# Mutating a minibinder against S-adenosylmethionine decarboxylase proenzyme

The starting design was a 63-residue minibinder modelled against S-adenosylmethionine decarboxylase proenzyme from a Thermoprotei archaeon. All structures here were computed, so every effect on binding should be read as a prediction rather than a measurement.

Target sequence, possibly a single domain: MRVIRSVTEDIVEQDTVVGKHVYANMYGFDDPDLLRNEGKLKEVLLEAARLANMTVADVLSITRTDGVSVVVLVIESHLAIHTWVKERYATLDIYTCGIKSDPWKAFDHIIHKLKPKFYTVNYVDRSSQPTPSPGL

Starting binder sequence: MSNIKRLEKTYKLSNGQEVEAEVILENGQASLSMPVEEDDYDADLADDYSSIYERAKKEVEAL

Structure prediction before any mutation:
């Protein structure tokens, strides 16, 4: 059973920490050279964050023997992509604690730019649960 | 695991494509999984995914 409490204006849940997590396994990329392109992958993730109403704080990336990893730190949490060029495969994480940020818009942008033919997309609500007990 | 509810249902995206979504509610945590074959890279599907999650979550909570 979920308990919703108002602390100031009846229906407002001020004790809830928002957590919106989109993640995906992506396959069948038309242009596998994109999966090795560290600069382009950073550009795509940075633009995805801006479109999703997220505020970029930093970006880290590396080129590995088998692909690229990019992690974008946003004030609201992070985006990350890891690619495997030979397998034409990538994993994507988009996590945000921002009430106004939309991880689905970031995801949609990344799909449009990288064009995987197939993917499994997942969403998990990672928001804290309000409870009536002292241990909220 | 004594508190798991599960729903598997087909939804239509705004571009006419059908997707099969699985929603699980486990100990108060809702999660969604959808395999997708992308047919129309110009379609804006972000709202479709969000809407599917919200609708499926409500349905599984009612089970």
């Amino acid at each position: 059973m979920r308990v919703i409490r108002s602390v100031t204006e009846d229906i407002v849940e001020q004790d809830t920490v928002v957590g919106k997590h989109v993640y995906a396994n992506m396959y069948g990329f038309d242009d596998p050279d994109l999966l090795r392109n560290e600069g382009k992958l950073k550009e795509v993730l940075l633009e995805a964050a801006r479109l999703a109403n997220m505020t970029v704080a930093d970006v880290l990336s590396i080129t590995r023997t088998d692909g690229v990893s990019v992690v974008v730190l946003v004030i609201e949490s992070h985006l990350a992509i890891h690619t495997w060029v030979k397998e034409r495969y990538a994993t994507l994480d988009i996590y945000t604690c921002g009430i106004k940020s939309d991880p689905w818009k970031a995801f949609d942008h990344i799909i449009h730019k990288l064009k995987p033919k197939f993917y499994t997309v997942n969403y998990v609500d990672r928001s804290s649960q309000p409870t009536p007990s002292p241990g909220l | 695991m004594s508190n798991i509810k599960r729903l598997e249902k087909t939804y239509k995206l705004s571009n006419g494509q059908e997707v099969e979504a699985e929603v699980i509610l486990e100990n108060g945590q809702a999660s969604l999984s959808m395999p997708v074959e992308e047919d129309d890279y110009d379609a804006d599907l972000a709202d479709d995914y969000s809407s599917i999650y919200e609708r499926a979550k409500k349905e599984v909570e009612a089970l």

The binder's third strand lay alongside a target strand, with binder Ala30, Leu32, Met34 and Val36 forming backbone hydrogen bonds to target Asp125, Tyr123, Val121 and Tyr119, respectively. A binder loop then crossed target Lys115, His112 and Asp108, leading into a helix that rested against target Trp104. Each trial mutated the current lead, initially this design, and was compared with it.

## Trial 1: M34L and S50A

M34L with S50A appeared strongly detrimental to predicted binding. In the binder's strand, Leu34 kept methionine's backbone pairing and packing with target Val121. In the helix, Ala50 only grazed target Trp104, which serine had rested against. That loosening may have contributed, but this trial could not apportion the loss.

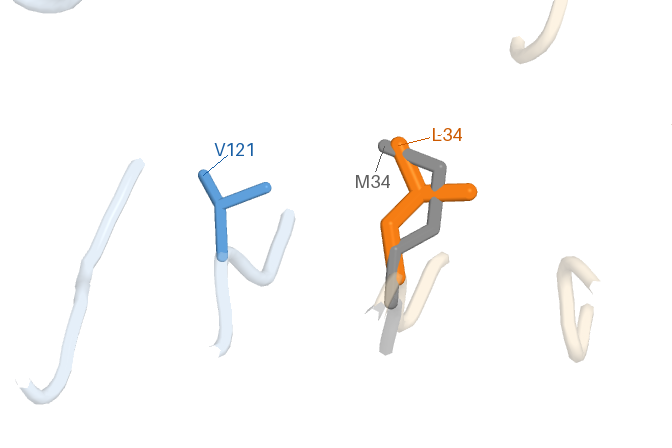
M34L beside target Val121, with the old side chain gray, the new one orange and target residues blue. Dashes in these pictures mark polar contacts in a single prediction; only those that persist from model to model count as bonds in the text.

## Trial 2: M34L

The computed binding call for M34L alone was a loss. The contacts with target Val121 persisted, yet binder Ser50 lost its packing against target Trp104 without being mutated. Branched leucine may have seated the binder differently from flexible methionine in this background. The milder loss suggested that S50A had added to the earlier damage.

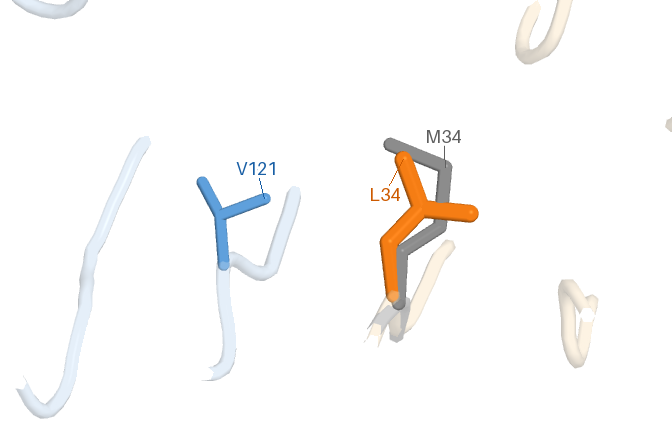
M34L next to target Val121.

## Trial 3: L45P

The modelled binding outlook for L45P was strongly negative. Binder Leu45, in the loop before the helix, had hydrogen-bonded through its backbone to target Asp108, whereas proline made no lasting contact. Proline lacks an amide hydrogen and restricts the backbone, either of which could explain this. Binder Leu32 also lost its packing against target Trp104 and Tyr123.

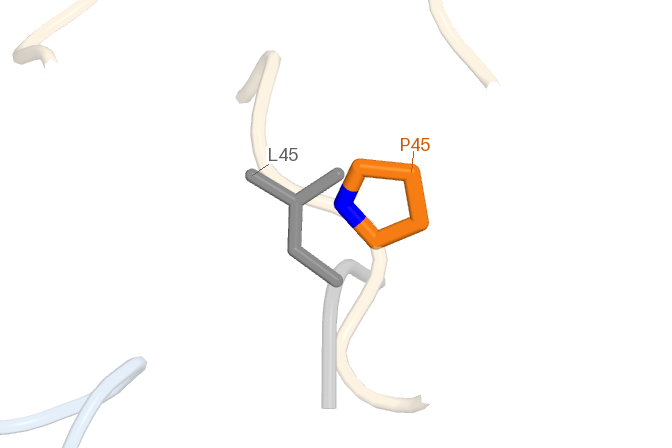
L45P with the old binder laid onto the new pose and no target residue close enough to draw.

## Trial 4: S33E and M34I

In the presence of S33E and M34I, predicted binding was greatly diminished. Binder Ser33 had hydrogen-bonded to target Asn122, and Met34 had paired with target Val121. The variant could not be placed reliably on the target, so its contacts were unknown and neither strand mutation could be singled out.

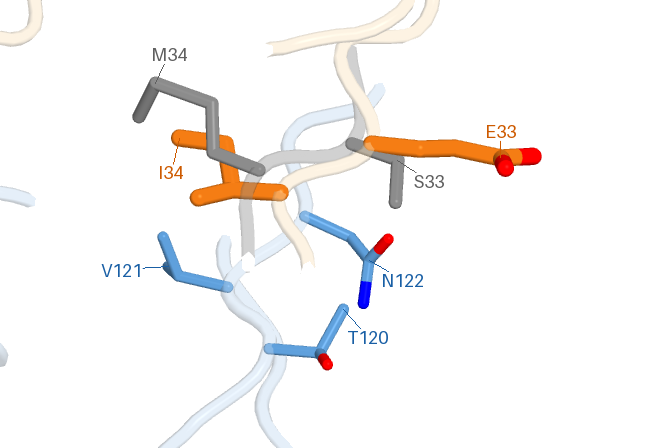
S33E and M34I laid onto the earlier design's pose, near target Thr120, Val121 and Asn122.

## Trial 5: L32F and K57Q

For L32F with K57Q, the model expected binding to fall sharply. Binder Phe32 retained leucine's packing against target Trp104 and Tyr123, along with its backbone pairing. In the helix, Gln57 lost lysine's faint contact with target Asp125. Crowding by the ring and removal of an attractive charge were both plausible causes.

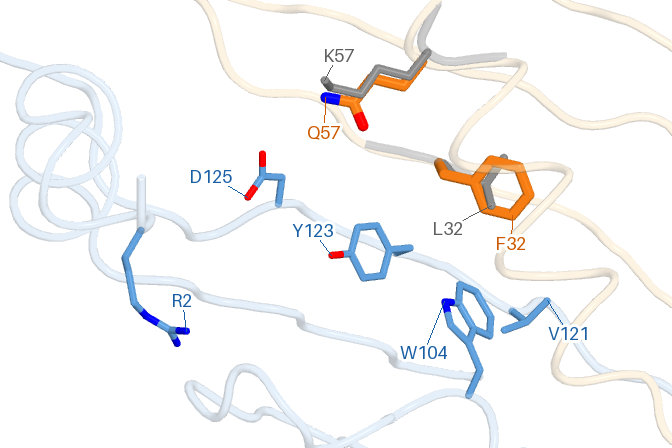
L32F and K57Q, with target Trp104, Val121, Tyr123 and Asp125 among the residues drawn.

## Trial 6: E38N

E38N appeared beneficial to predicted binding. At the start of the binder's loop, Glu38 had touched target Ile111 and hydrogen-bonded to target Tyr119. Asn38 gave up those interactions but stayed against Tyr119, kept the backbone pairing with target Lys117 and now packed against it too. It also hydrogen-bonded to the backbone of target Pro116, while binder Tyr41 released its bonds to the target backbone there.

A short, neutral amide probably suited this site because it can donate a hydrogen bond to a backbone carbonyl, which charged glutamate cannot. This variant became the current lead.

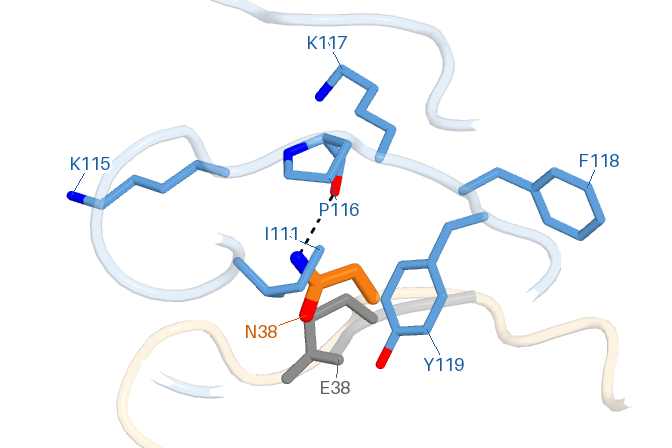
E38N among target Ile111, Pro116, Lys117 and Tyr119.

## Trial 7: Y41F

The predicted binding call for Y41F was a loss. Binder Tyr41 had lain against target Lys115 and made a backbone hydrogen bond to target His112, and phenylalanine sustained neither. Farther away, binder Ala30 lost its pairing with target Asp125. Removing the hydroxyl may have left the large ring poorly placed, although the contacts did not show why.

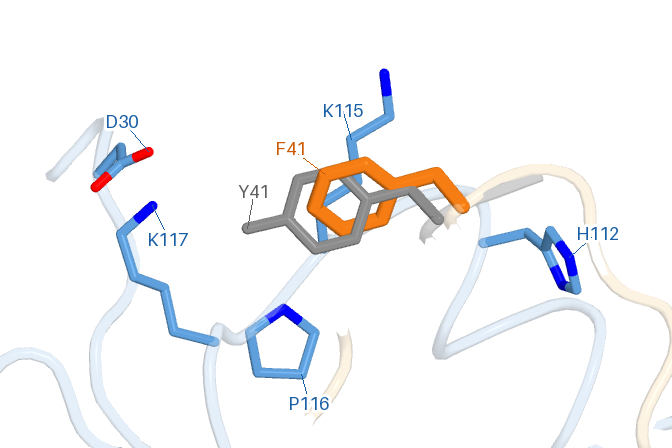
Y41F near target His112, Lys115 and Pro116.

## Trial 8: L45F

The computed binding outlook for L45F was roughly neutral. Binder Phe45 preserved the backbone hydrogen bond to target Asp108, although binder Ser50 slipped away from target Trp104. Together with L45P, this suggested that the backbone mattered more here than side-chain size. The current lead was unchanged.

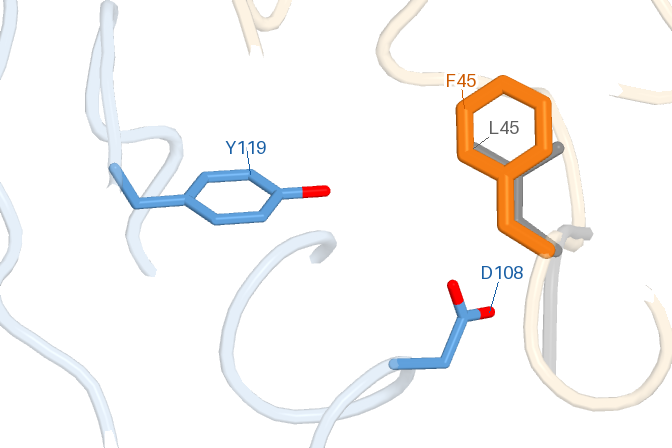
L45F with target Asp108 and Tyr119.

## Trial 9: P35S and Y41P

With P35S and Y41P present, predicted binding was enhanced. In the binder's strand, Ser35 rested against target Phe118 as proline had. In the loop, Pro41 stayed against target Lys115 but dropped the backbone bond to target His112, and neighbouring binder Asp42 gained a salt bridge to Lys115. The gain came despite lost packing at binder Leu32 and Ser50.

Serine may have relaxed the strand, or proline may have shaped the loop to present Asp42. Neither was tested alone, and both entered the current lead alongside E38N.

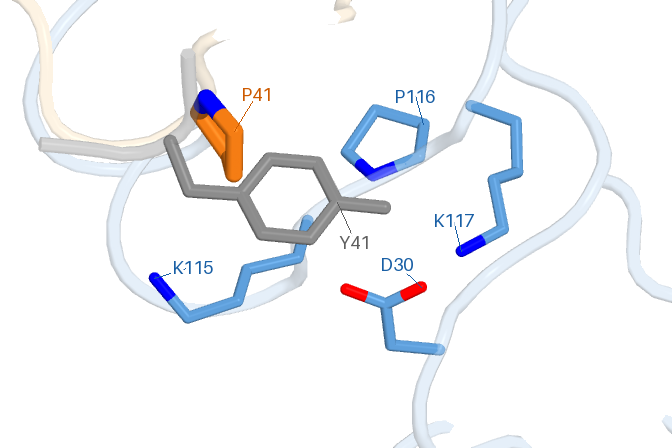
Y41P near target Lys115, Pro116 and Lys117.

## Trial 10: A30R and V36E

For A30R with V36E, the model expected binding to drop steeply. Binder Ala30 had paired with target Asp125, while Val36 had paired with and lain against target Tyr119. No trustworthy placement emerged for the variant. Long, charged side chains near both ends of the strand may have disrupted its pairing, but their separate effects were unknown.

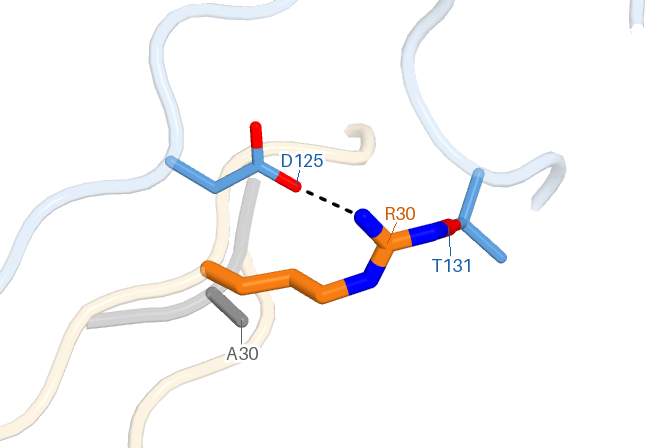
A30R with target Asp125 and Thr131.

## Trial 11: S31V

S31V appeared to benefit binding in the model. Like serine, binder Val31 sat against target Val124, but valine offers a larger nonpolar surface and favors strand geometry, which probably helped. Binder Leu32 exchanged packing against target Trp104 for Tyr123, and binder Ala46 gained a backbone hydrogen bond to target Asp108, while binder Ala30 lost its pairing with target Asp125. S31V was carried into the current lead.

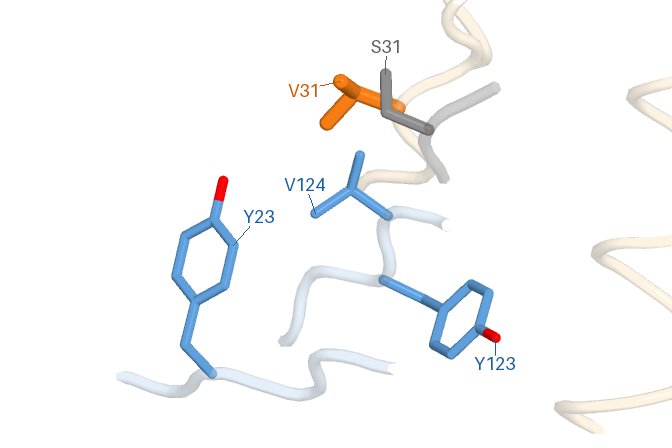
S31V beside target Tyr23, Tyr123 and Val124.

## Trial 12: A30V and M34L

The modelled binding call for A30V with M34L was no appreciable change. Binder Val30, like alanine, only brushed the target strand from Tyr123 to Asp125. Leu34 kept the contacts with target Val121, while binder Leu32 lost its packing against target Tyr123. Either A30V or the mutations already adopted may have offset leucine's earlier cost. The pair was not kept.

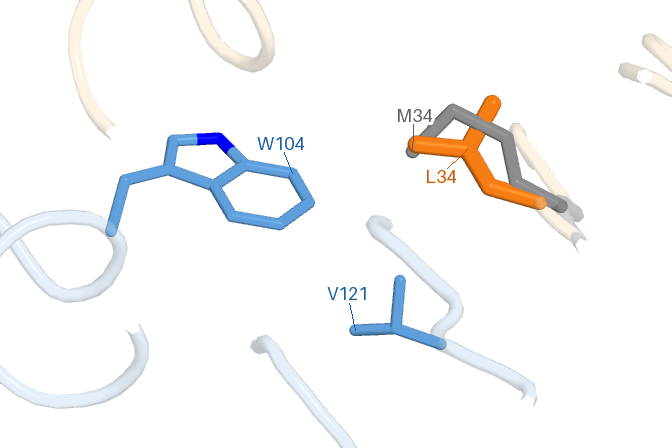
M34L with target Trp104 and Val121.

## Trial 13: V36T and A43Q

The predicted binding outlook for V36T with A43Q was markedly negative. Binder Thr36 retained the strand contacts with target Tyr119, and Gln43 retained the loop's backbone bond to target His112. However, binder Pro41 shifted from target Lys115 to His112, and binder Leu32 and Glu37 lost packing. A polar hydroxyl at position 36 or a bulkier residue in the loop could have been responsible, and the contacts did not settle which.

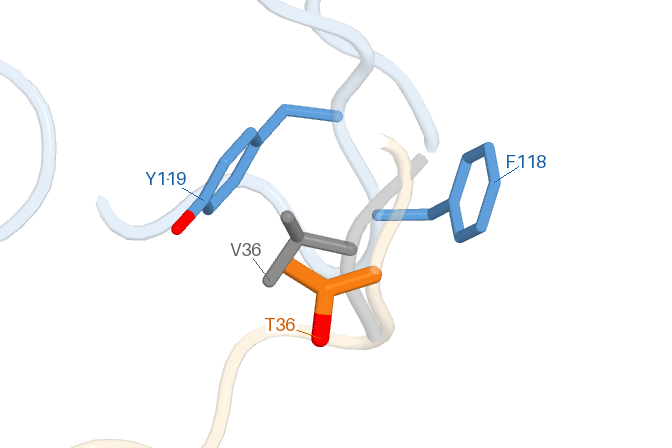
V36T beside target Phe118 and Tyr119.

## Trial 14: E37L and D44E

In the presence of E37L and D44E, computed binding was much weaker. At the end of the binder's strand, Leu37 scarcely reached target Phe118, which glutamate had lain against. In the loop, Glu44 escaped aspartate's close approach to the like-charged target Asp108. Yet binder Leu45 traded its backbone bond to Asp108 for packing, and binder Ala46 left target Trp104. These disruptions may have outweighed any relief of repulsion.

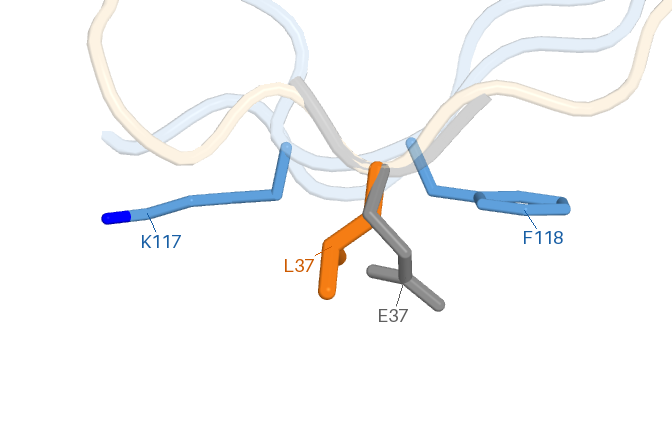
E37L near target Lys117 and Phe118.

## Trial 15: S33N and D44E

For S33N with D44E, the model expected binding to hold. Binder Asn33 kept the hydrogen bond to target Asn122 and added packing against it, while Glu44 made only glancing contact with target Asp108 and His112. The pair was not adopted. Its tolerance cast suspicion on E37L in the previous trial, without isolating that mutation.

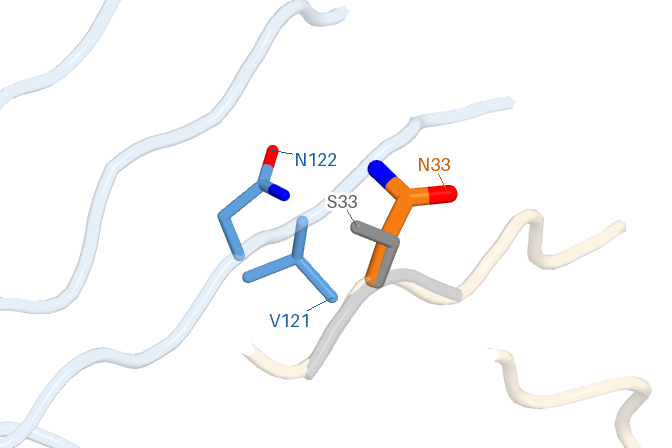
S33N beside target Val121 and Asn122.

## Trial 16: E37P

E37P appeared inconsequential for predicted binding. Binder Pro37 lay against target Phe118 just as glutamate had, suggesting that this contact needed no negative charge. Proline's backbone restriction was apparently acceptable at the strand's end. The current lead kept Glu37.

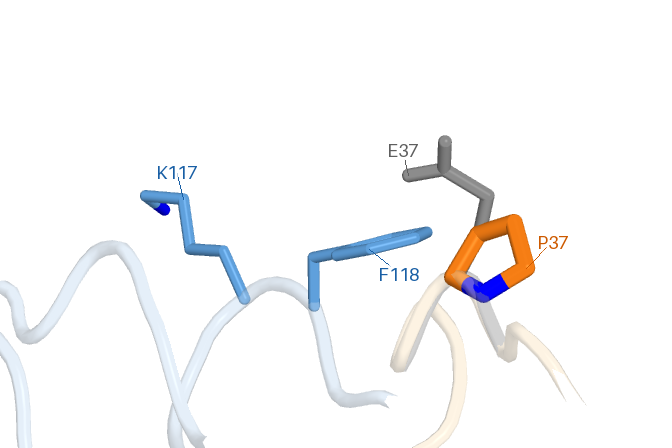
E37P next to target Lys117 and Phe118.

## Trial 17: D44S and Y49F

The computed binding call for D44S with Y49F was essentially no change. Binder Ser44 removed a negative charge near target Asp108. In the helix, Phe49 lost tyrosine's hydrogen bond to target Tyr119, but stayed against target Trp104 and added packing with target Phe107. The effects may have been small or may have cancelled, and neither mutation was kept.

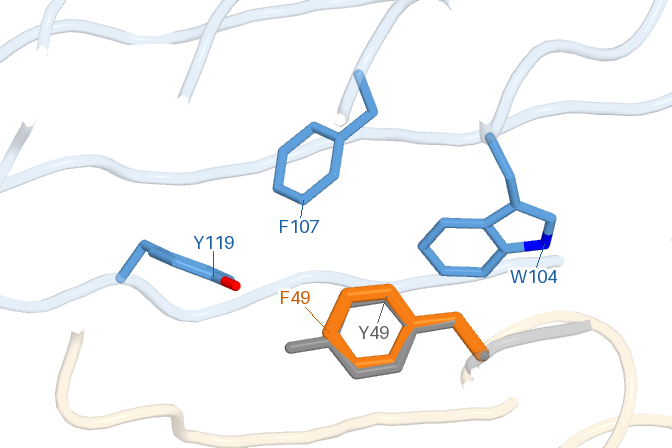
Y49F among target Trp104, Phe107 and Tyr119.

## Trial 18: L32Y

The modelled binding outlook for L32Y was decidedly negative. Binder Tyr32 kept its contacts with target Tyr123, and added packing against target Trp104 and a backbone hydrogen bond to target Asn122. However, binder Ala46 lost its bond to target Asp108, and binder Asp47 lost a salt bridge to target Lys105. The larger ring may have nudged the helix out of position, a reading consistent with the poor showing of the L32F pair. The mutation was not adopted.

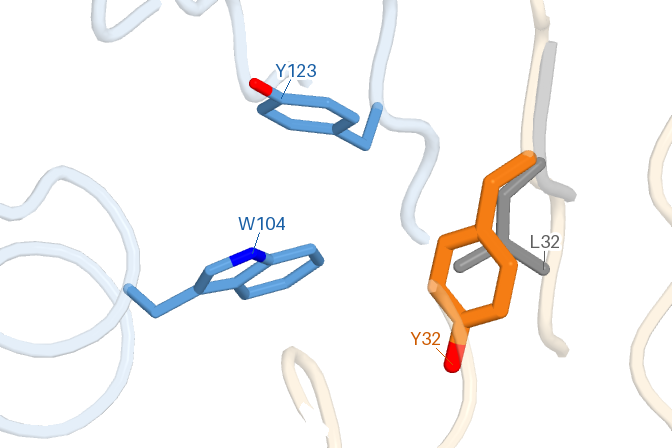
L32Y with target Trp104 and Tyr123.

## The final design

The best design was the lead from trial 11, carrying S31V, P35S, E38N and Y41P. It was predicted to bind far better than the start, with a confidently modelled interface.

Final binder sequence: MSNIKRLEKTYKLSNGQEVEAEVILENGQAVLSMSVENDDPDADLADDYSSIYERAKKEVEAL

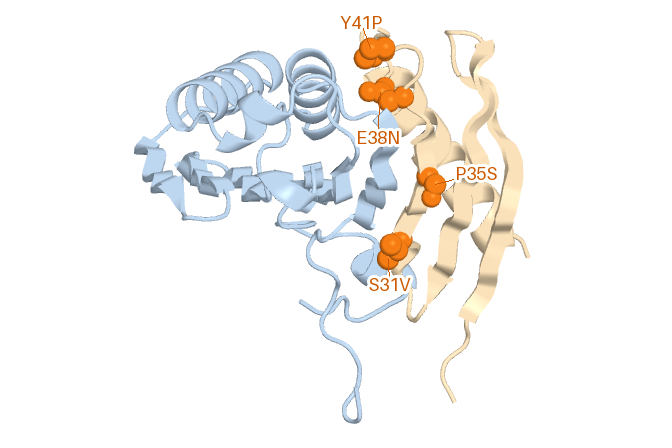
The whole final complex, with the target pale blue, the binder pale orange and the side chains that differ from the start as orange spheres.

## What this target wants from a binder

The predictions favored a strand whose positions 32, 34 and 36 paired with target Tyr123, Val121 and Tyr119. Leucine, methionine and valine, respectively, were the safest choices there, and a nonpolar valine at binder position 31 suited target Val124. Binder position 33 accommodated a small, neutral hydrogen-bonding partner for target Asn122.

In the binder's loop, the model preferred asparagine at 38, reaching the backbone of target Pro116. It also favored Ser35 and Pro41 as a pair, with Asp42 meeting target Lys115. Backbone bonds from binder positions 43, 45 and 46 held target His112 and Asp108. In the binder's helix, Ala46 and an aromatic residue at 49 covered target Trp104, while Asp47 paired with target Lys105.

The predictions argued against tyrosine at binder position 32, phenylalanine at 41 and proline at 45, and leucine at 34 never brought a gain. Phenylalanine at 32, glutamate at 33, glutamate or threonine at 36 and leucine at 37 were suspect, though tested only in pairs. Overall, the model favored side chains that fitted without disturbing the strand pairing or the loop's backbone bonds, even over ones that made additional contacts.